Designing a minibinder against a polymer-forming cytoskeletal protein from Kaustia mangrovi

An exposed stretch of β-strand poses a mixed chemical problem. Its backbone offers hydrogen bonds that water can also supply, while its side chains place greasy and charged groups close together. The site on this target, a polymer-forming cytoskeletal protein from Kaustia mangrovi, presented such a surface, with leucines, threonines, arginines and glutamates spread over strands and adjoining loops.

Target sequence: MTETLSAPRRFEESTRLLGTVSGNASIAPEVHFELDGTVTGDLTVERGAHAVIRGMVTGKLINLGGEVTVAGRVGSVIDTDPAHRTTLEPSAHVNGTAA

Starting binder, 94 residues: SNLFKIKRLKLKGLSIEEIFEFLFKIFPSKRIRKMLKSYKEVIREEAEEKGFNKFELLIEFDEEEKIFLVEIKLRNDKGKKLIFAFFLPYDEDN

Modelled complex:
Amino acid sequence: MTETLSAPRRFEESTRLLGTVSGNASIAPEVHFELDGTVTGDLTVERGAHAVIRGMVTGKLINLGGEVTVAGRVGSVIDTDPAHRTTLEPSAHVNGTAA
Amino acid sequence: SNLFKIKRLKLKGLSIEEIFEFLFKIFPSKRIRKMLKSYKEVIREEAEEKGFNKFELLIEFDEEEKIFLVEIKLRNDKGKKLIFAFFLPYDEDN
């Protein structure tokens, strides 16, 4: 794979994102990330990160061991650490498939 | 406008009103101005609620993604910080 200009954007400071990130994004450890807008690719939450998804993640929400809450819409949810499962609020919509 | 000459711009010491007046001038598109009005209200409400009184604007053109990153960093007298971020398209309407 050649290097790509669309490399994932990694948020390394606590941020409330109001608009759209095109492509993939990730949230660094100890960062508190709030998504009011959209990530059009995958969003990866690294271990020790904290994320609140009120807007949309078009692709996969990949939780590597952070504290993640979804109130908006995500394509699917992948939890890799059973001790830190993603919390889905009643308003959440997961476009995922049946098992 | 001189929008396409901006690679990186940082402005300090402005009020939220002054920041958004600047943004409205450099992003004249009606569509973008509508987005900016909505963002302004969100940021203003949080600033009032949490007592943020110091503001910093960063605009950066991301050549790889062909977009403008806009960050507004809020600070209060206790040193607490919050960054609001949004992206604006690079297109001929700007």
């Amino acid at each position: 794979m050649t290097e790509t200009l669309s490399a994932p954007r990694r948020f390394e400071e606590s941020t409330r994102l109001l608009g759209t990130v095109s492509g993939n994004a990730s949230i660094a450890p100890e960062v508190h990330f709030e998504l009011d807008g959209t990530v059009t690719g995958d969003l990866t939450v690294e271990r020790g990160a904290h994320a609140v998804i009120r807007g949309m993640v078009t692709g996969k929400l990949i939780n590597l061991g952070g504290e993640v809450t979804v109130a908006g819409r995500v394509g699917s949810v992948i939890d890799t650490d059973p001790a830190h499962r993603t919390t889905l609020e009643p308003s959440a919509h997961v476009n995922g498939t049946a098992a | 406008s001189n929008l396409f000459k901006i690679k990186r711009l940082k402005l300090k010491g402005l009020s939220i009103e002054e920041i958004f007046e600047f943004l409205f001038k450099i992003f004249p598109s009606k569509r973008i101005r509508k987005m900016l009005k909505s963002y302004k209200e969100v940021i203003r409400e949080e600033a009032e609620e949490k007592g943020f009184n110091k503001f910093e604007l960063l605009i950066e053109f991301d050549e790889e993604e062909k977009i403008f990153l806009v960050e507004i960093k809020l600070r209060n007298d206790k040193g607490k910080k919050l960054i609001f971020a949004f992206f604006l398209p690079y297109d001929e309407d700007n």

All structures and outcomes here were computed, so the rankings describe how good an interface was predicted to be, and none was checked by experiment.

In the starting model, the binder's fourth strand lay alongside the target, with Ile83 and Ala85 making backbone hydrogen bonds to the target's Arg16 and Leu18. Binder residues Tyr39, Ile43, Phe84 and Phe86 gathered around that leucine, while the binder's Glu46 and Glu71 formed salt bridges with the target's Arg16 and Arg9, respectively. A script chose the substitutions, all in the binder, and each candidate was built from and compared with the running best.

1. Y39S/E65V/L69Q/I83L ranked far worse than the starting design, which remained the running best. Beforehand, binder Tyr39 had rested against target Leu18, Glu65 against target Ser6, and Ile83 against target Glu13 and Thr15, while Leu69 had grazed target Arg9. The candidate could not be placed reliably on the target, so there were no new contacts to compare and no single substitution to blame.

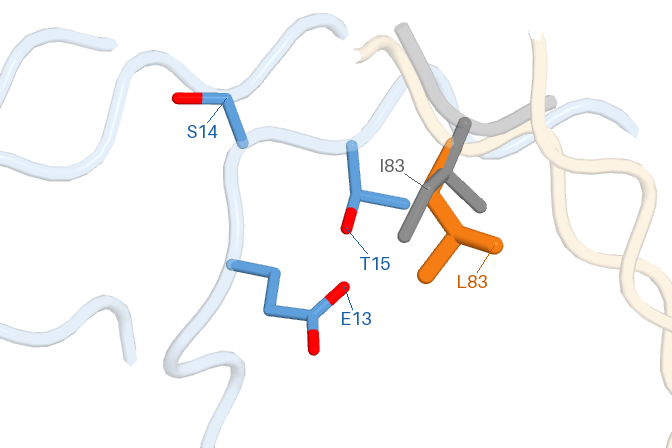
The binder's I83L substitution beside target Glu13, Ser14 and Thr15, with the old side chain gray, the new one orange and target residues blue, as in all close-ups. Here and below, any dashes link polar atoms that lie close in one sampled model; only those that persist from model to model count as bonds in the text.

2. E56S/A85I was a predicted gain and became the running best. On the binder's fourth strand, Ala85 had offered only backbone hydrogen bonds to target Arg16 and Leu18. Ile85 kept these and added side-chain contact with target Thr15 and Leu17, plausibly filling space that a methyl group left open. Position 56, on the binder's second strand, had no lasting contact in either form, although its contribution was not tested separately. Elsewhere, binder Phe87 exchanged target Val21 for Glu3 and Leu5, and binder Glu46 came near the like-charged target Glu34.

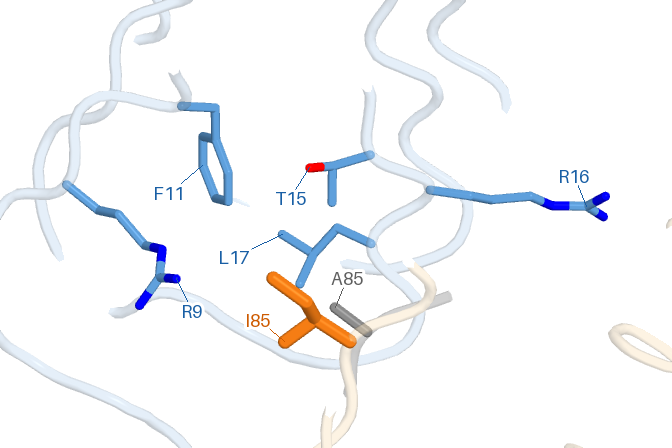
A85I in the binder, shown with target Arg9, Phe11, Thr15, Arg16 and Leu17.

3. R31F/Y39H/E65N/K73L was predicted to be very harmful and was discarded. In the running best, binder Arg31 and Lys73 had formed salt bridges with target Glu3 and Glu13, respectively. Binder Glu65 had hydrogen-bonded to target Ser6, and Tyr39 had touched target Leu18. Replacing positive charges with hydrophobic groups beside acidic partners may have been costly, but no dependable model of the complex emerged to confirm it.

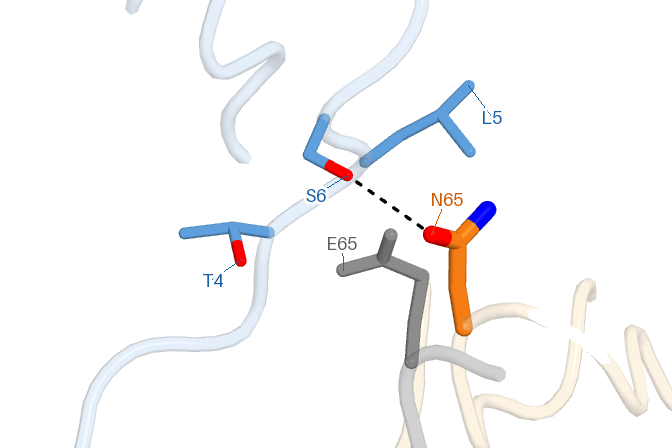
The binder's E65N substitution near target Thr4, Leu5 and Ser6.

4. Y39F/L82F brought a large predicted loss. Binder Tyr39, on the second helix next to target Leu18, lost its hydroxyl, and Leu82, on the fourth strand against target Thr15, became a bulkier aromatic residue. The binding arrangement became uncertain. A rigid ring may have fitted poorly beside the threonine, though the pair of substitutions left the cause unresolved.

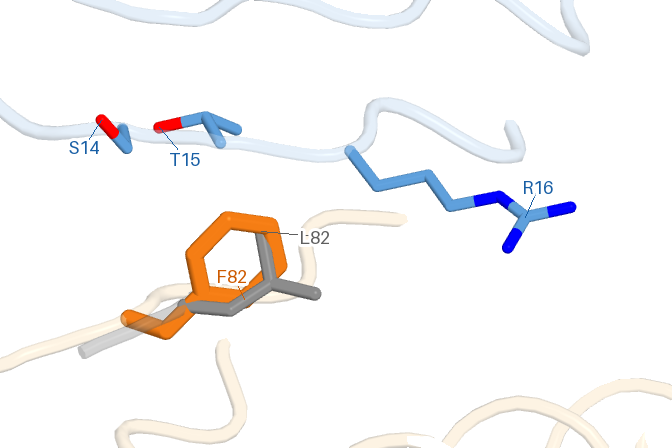
L82F in the binder alongside target Ser14, Thr15 and Arg16.

5. E65V, made alone, was expected to reduce affinity and was not kept. The glutamate in this binder loop had hydrogen-bonded to target Ser6, whereas valine only brushed it. A valine side chain cannot accept a hydrogen bond, so the missing polar contact was a reasonable explanation in this background.

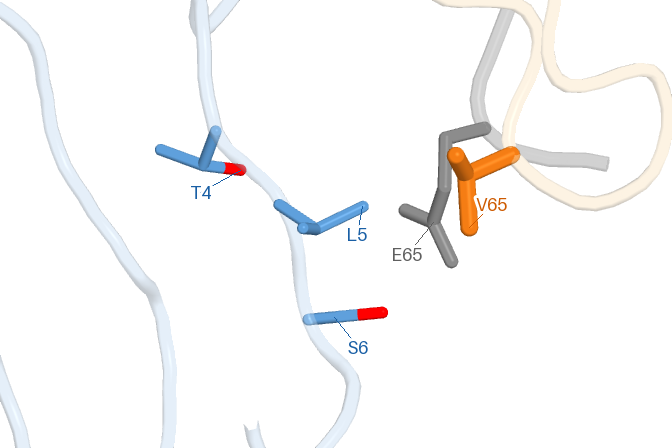
The binder's E65V substitution with target Thr4, Leu5 and Ser6.

6. V42I/I85F ranked far below the running best. Binder Val42, on the second helix, had lain at the fringe of target Arg16, Leu18 and Asp36, while Ile85 had nestled against target Thr15 and Leu17. No trustworthy placement was found afterward. Phenylalanine may have been too large for the space at position 85, where crowding could also disturb the backbone pairing, but this candidate alone could not establish that.

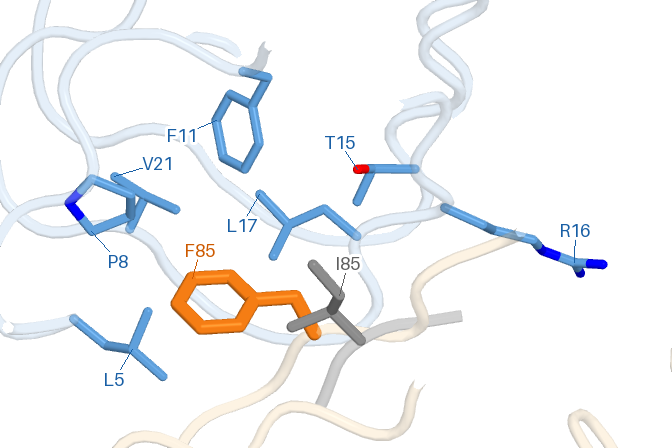
I85F in the binder amid target residues including Phe11, Thr15, Leu17 and Val21.

7. E65Y/L69Q/F87R/P89E was predicted to be harmful and was set aside. Binder Phe87 had contacted target Glu3, Leu5, Leu17 and Gly19. Arginine instead hydrogen-bonded to the backbone of target Leu5 and Thr20 and lay against Leu5 and Val21. The binder's Gln69 and Asp62 also met target Leu5. However, binder Tyr65 touched target Ser6 without the earlier hydrogen bond, and Glu89 lost the contact that proline had made with target Glu3. These losses may have outweighed the additions, a reminder that new contacts need not improve a design.

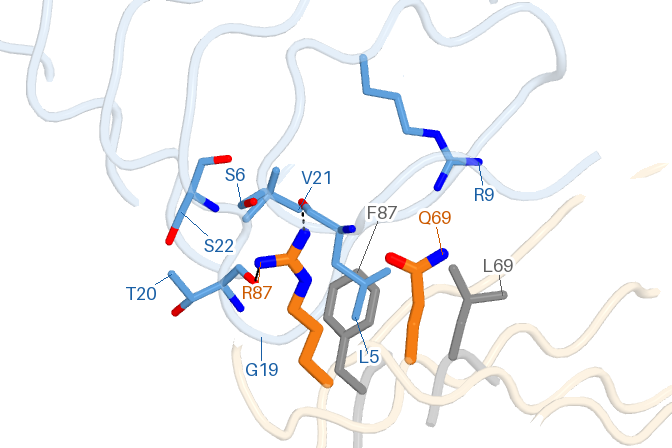
The binder's F87R and L69Q substitutions with target residues including Leu5, Arg9, Thr20 and Val21.

8. F84L was expected to reduce affinity sharply. From the binder's fourth strand, Phe84 had lain against both Arg16 and Leu18 of the target, and with leucine there the complex could no longer be modelled with confidence. A broad aromatic face can cover a leucine and the flank of an arginine at once. Since nothing else changed, the result suggested that this position needed the ring's size or shape as well as its hydrophobicity.

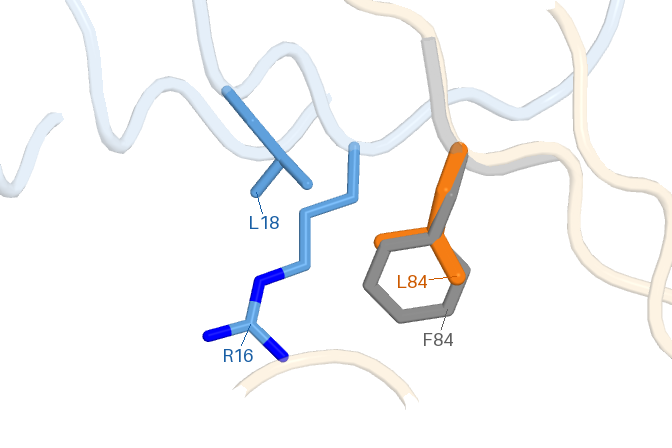
F84L in the binder next to target Arg16 and Leu18.

9. With I67Y/K81Q/L82Q/I85W, the design ranked far worse. Binder Ile67 had contacted target Glu3 and Thr4, Lys81 had skimmed target Ser14, and both Leu82 and Ile85 had leaned on target Thr15. The prediction settled on no credible arrangement for the new sequence. Tryptophan was consistent with the suspected size limit at position 85, although the accompanying substitutions could also have been responsible.

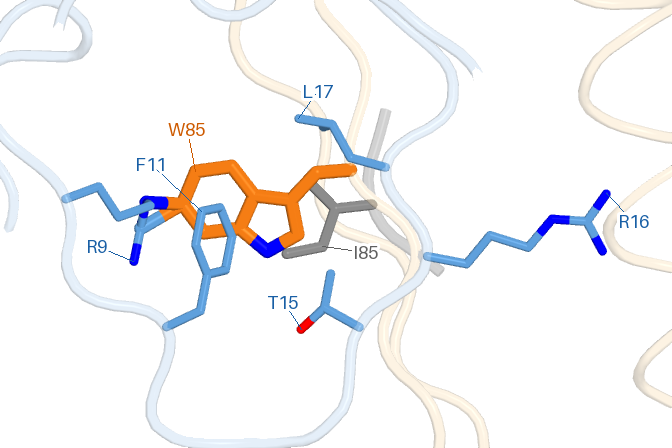
The binder's I85W substitution among target Arg9, Phe11, Thr15, Arg16 and Leu17.

10. F87N produced a large predicted gain and was carried forward. At this position on the binder's fourth strand, the ring's contacts with target Glu3, Leu5, Leu17 and Gly19 gave way to a hydrogen bond with the backbone of target Thr20. A short amide probably suited the exposed loop backbone better than a large nonpolar ring did. Arginine had reached the same backbone in candidate 7, but with more bulk, a charge and other substitutions alongside it. Elsewhere, binder Leu69 gained contact with target Leu5, and Lys81 formed a salt bridge with target Glu13. Binder Pro89 left target Glu3, and Glu65 lost its hydrogen bond to target Ser6, so that bond appeared dispensable in the new setting.

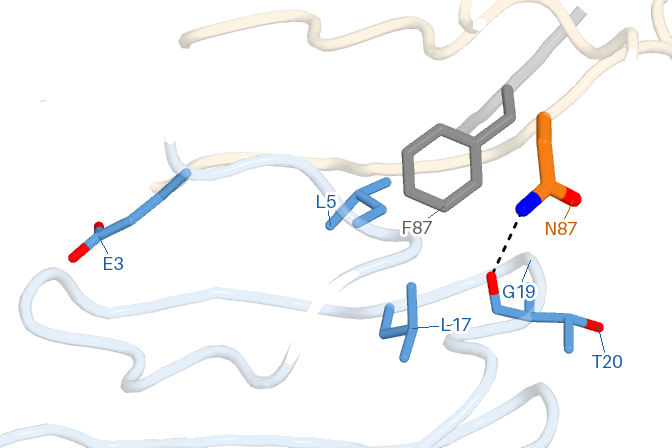
F87N in the binder with target Glu3, Leu5, Leu17, Gly19 and Thr20.

11. F61L/D62N/L69E/E71Q was expected to enhance affinity, and all four substitutions entered the running best. On the binder's third strand, position 69 gave up its contact with target Leu5 and, as glutamate, took over the salt bridge to target Arg9. Position 71, the former partner, stayed only marginally in touch as glutamine. The relocated charge may have met the arginine at a better angle. Binder positions 61 and 62 had no persistent target contact before or after, but indirect effects from them could not be excluded.

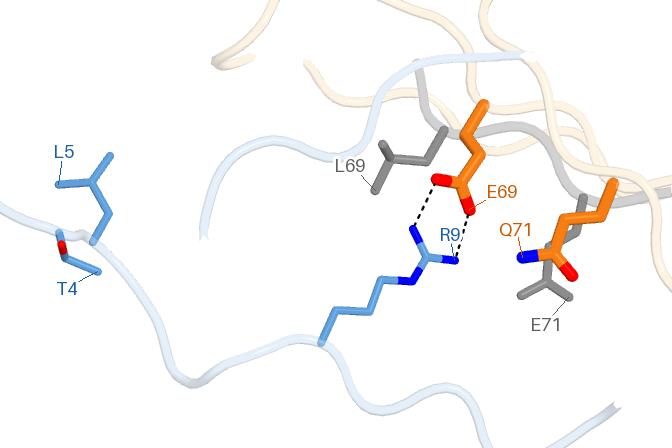
The binder's L69E and E71Q substitutions near target Thr4, Leu5 and Arg9.

12. Y39N was predicted to be harmless, ranking about level with the running best without replacing it. Asparagine on the binder's second helix still contacted target Leu18, as tyrosine had. The aromatic ring therefore seemed unnecessary in this background, which cautioned against blaming position 39 for the losses in candidates 1, 3 and 4.

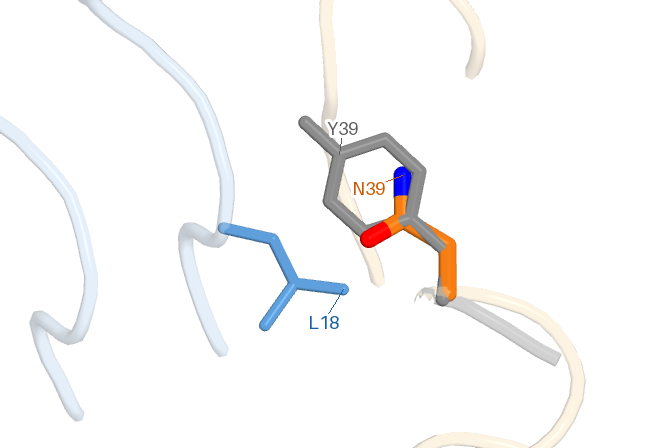
Y39N in the binder beside target Leu18.

13. For V42A/E46R/I85K/F86Y, the predicted loss was large. Binder Val42 and Phe86 had flanked target Leu18, Glu46 had paired with target Arg16, and Ile85 had fitted against target Thr15 and Leu17. With no reliable structure for the candidate, only chemical inference remained. Arginine at position 46 would face another positive charge, and lysine at 85 would bring a charge into a largely nonpolar contact.

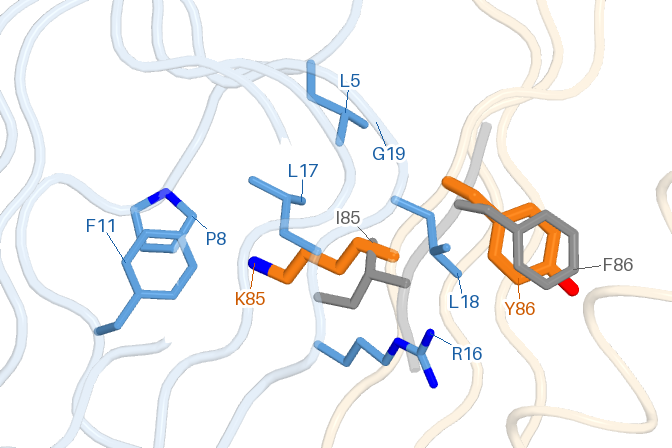
The binder's I85K and F86Y substitutions with target residues including Phe11, Arg16, Leu17 and Leu18.

14. V42L/L82E/F84I/F86W ranked much worse. Binder Leu42 reached target Arg16 as well as Leu18, and Trp86 preserved contact with target Leu18. Binder Ile84, however, held only that leucine and lost the arginine that Phe84 had covered. Binder Glu82 gave up target Thr15 for glancing contact with Ser14 and Arg16. Poorer packing along the fourth strand was a likely cause, in keeping with F84L, though the individual effects were not separated.

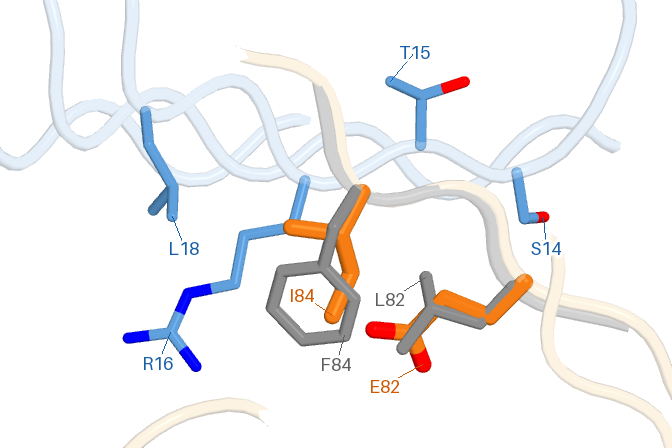
F84I and L82E in the binder opposite target Ser14, Thr15, Arg16 and Leu18.

15. V42I left the ranking essentially unchanged and was not adopted. Valine and isoleucine at this position on the binder's helix both touched target Leu18, so the extra carbon seemed easy to accommodate. This made I85F the likelier source of the loss in candidate 6, with the reservation that the surrounding design had since changed.

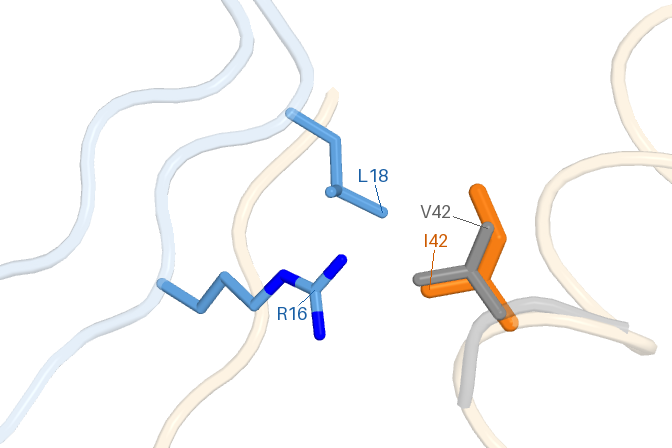
The binder's V42I substitution near target Arg16 and Leu18.

16. E69F/K73E/L82V/I83S was a predicted loss, and the running best stood. Binder Phe69 could not maintain the salt bridge to target Arg9, and reversing the charge at binder position 73 turned a salt bridge with target Glu13 into a meeting of like charges. Binder Val82 still contacted target Thr15. Binder Ser83 retained the backbone hydrogen bonds to target Ser14 and Arg16 but lost the packing against Glu13. Because the strand pairing survived, the cost probably lay in side-chain charge and packing.

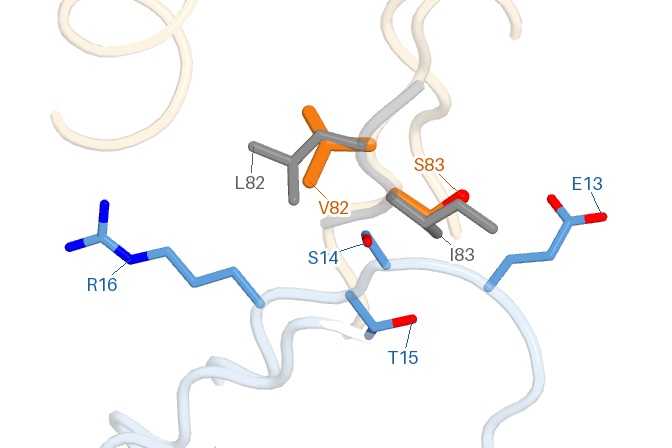
I83S and L82V in the binder alongside target Glu13, Ser14, Thr15 and Arg16.

17. E64K was predicted to be neutral and was not retained. This binder loop position made no sustained contact with the target as either glutamate or lysine. The charge reversal presumably mattered little because the side chain had no close partner across the interface.

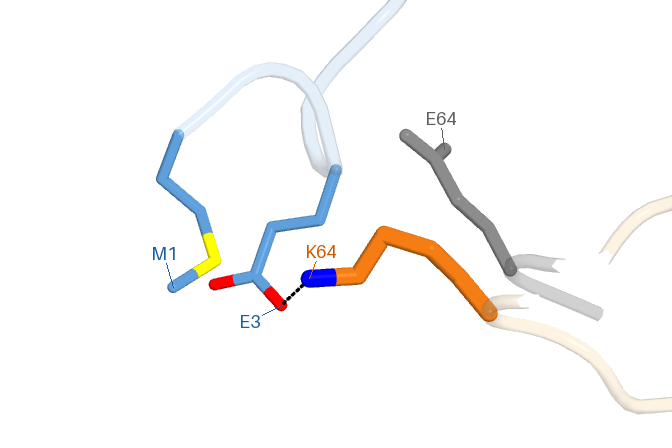
The binder's E64K substitution, drawn with target Met1 and Glu3.

18. E46K/E65Q/I83Y/F86Y was expected to reduce affinity greatly. Binder Lys46 lost the salt bridge that glutamate had made with target Arg16, and the bridge from binder Lys73 to target Glu13 disappeared as well. Meanwhile, binder Gln65 gained a hydrogen bond to target Ser22, Tyr83 kept its earlier contacts and added target Thr15, and Tyr86 stayed against target Leu18. The broken salt bridges offered the simplest explanation, though neither tyrosine could be cleared of a role.

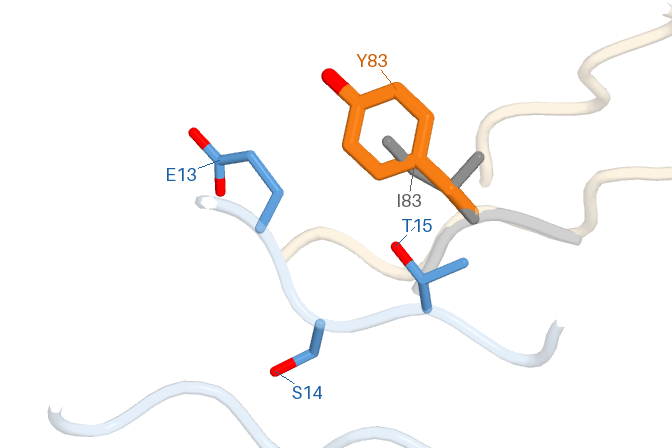
I83Y in the binder beside target Glu13, Ser14 and Thr15.

19. Y39N/N76T ranked about the same as the running best, which was kept. Binder Asn39 again maintained the contact with target Leu18, and position 76, on the binder's third strand, had no regular partner on the target before or after. The result agreed with the tolerance seen for Y39N alone.

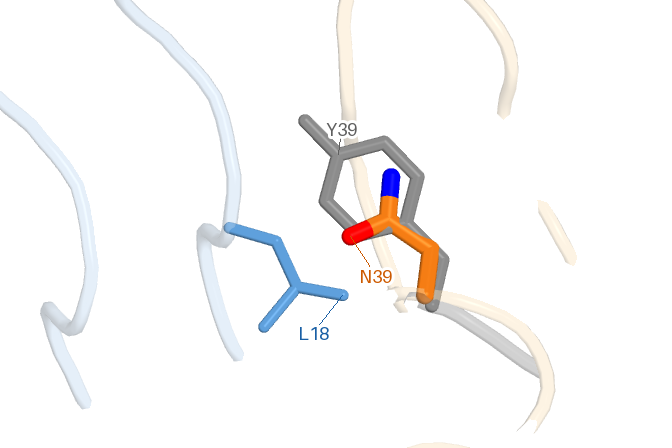
The binder's Y39N substitution shown with target Leu18.

The best design overall was candidate 11, which carried E56S/F61L/D62N/L69E/E71Q/A85I/F87N. It ranked far better than the starting design, and its interface was predicted with confidence.

Final sequence: SNLFKIKRLKLKGLSIEEIFEFLFKIFPSKRIRKMLKSYKEVIREEAEEKGFNKFSLLIELNEEEKIFEVQIKLRNDKGKKLIFIFNLPYDEDN

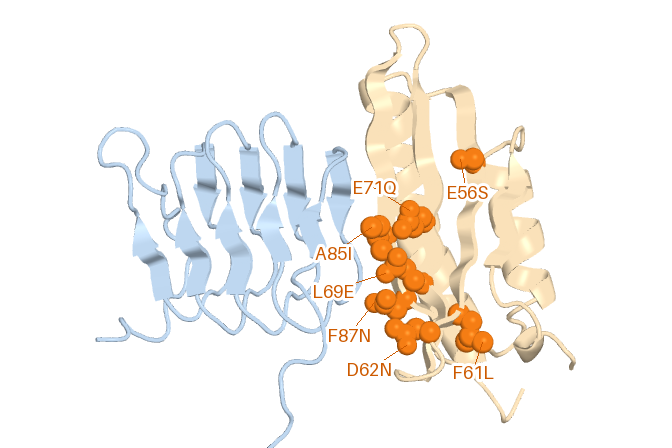
The whole final complex, with the target pale blue, the binder pale orange and the side chains that differ from the start as orange spheres.

The predictions favored a binder whose fourth strand paired with the target backbone, through Ile83 to target Ser14 and Arg16 and through Ile85 to target Arg16, Leu18 and Gly19. The clearest side-chain preferences, each supported by a lone substitution, were phenylalanine at binder position 84, covering target Arg16 and Leu18, and a small polar asparagine at 87, reaching the backbone of target Thr20. Evidence from combined substitutions favored medium-sized aliphatic residues at the neighboring positions: leucine at 82 and isoleucine at 83 and 85.

Around that strand, the favored design enclosed target Leu18 with binder Tyr39, Val42 and Phe86, with room for asparagine at 39 or isoleucine at 42. It also matched charges, setting binder Glu46 against target Arg16, Glu69 against target Arg9, and Lys73 against target Glu13. The predictions argued against replacing the binder's Phe84 with an aliphatic residue. Less directly, they disfavored aromatic or charged residues at 85, aromatic or polar ones at 82, and substitutions that removed or reversed those paired charges.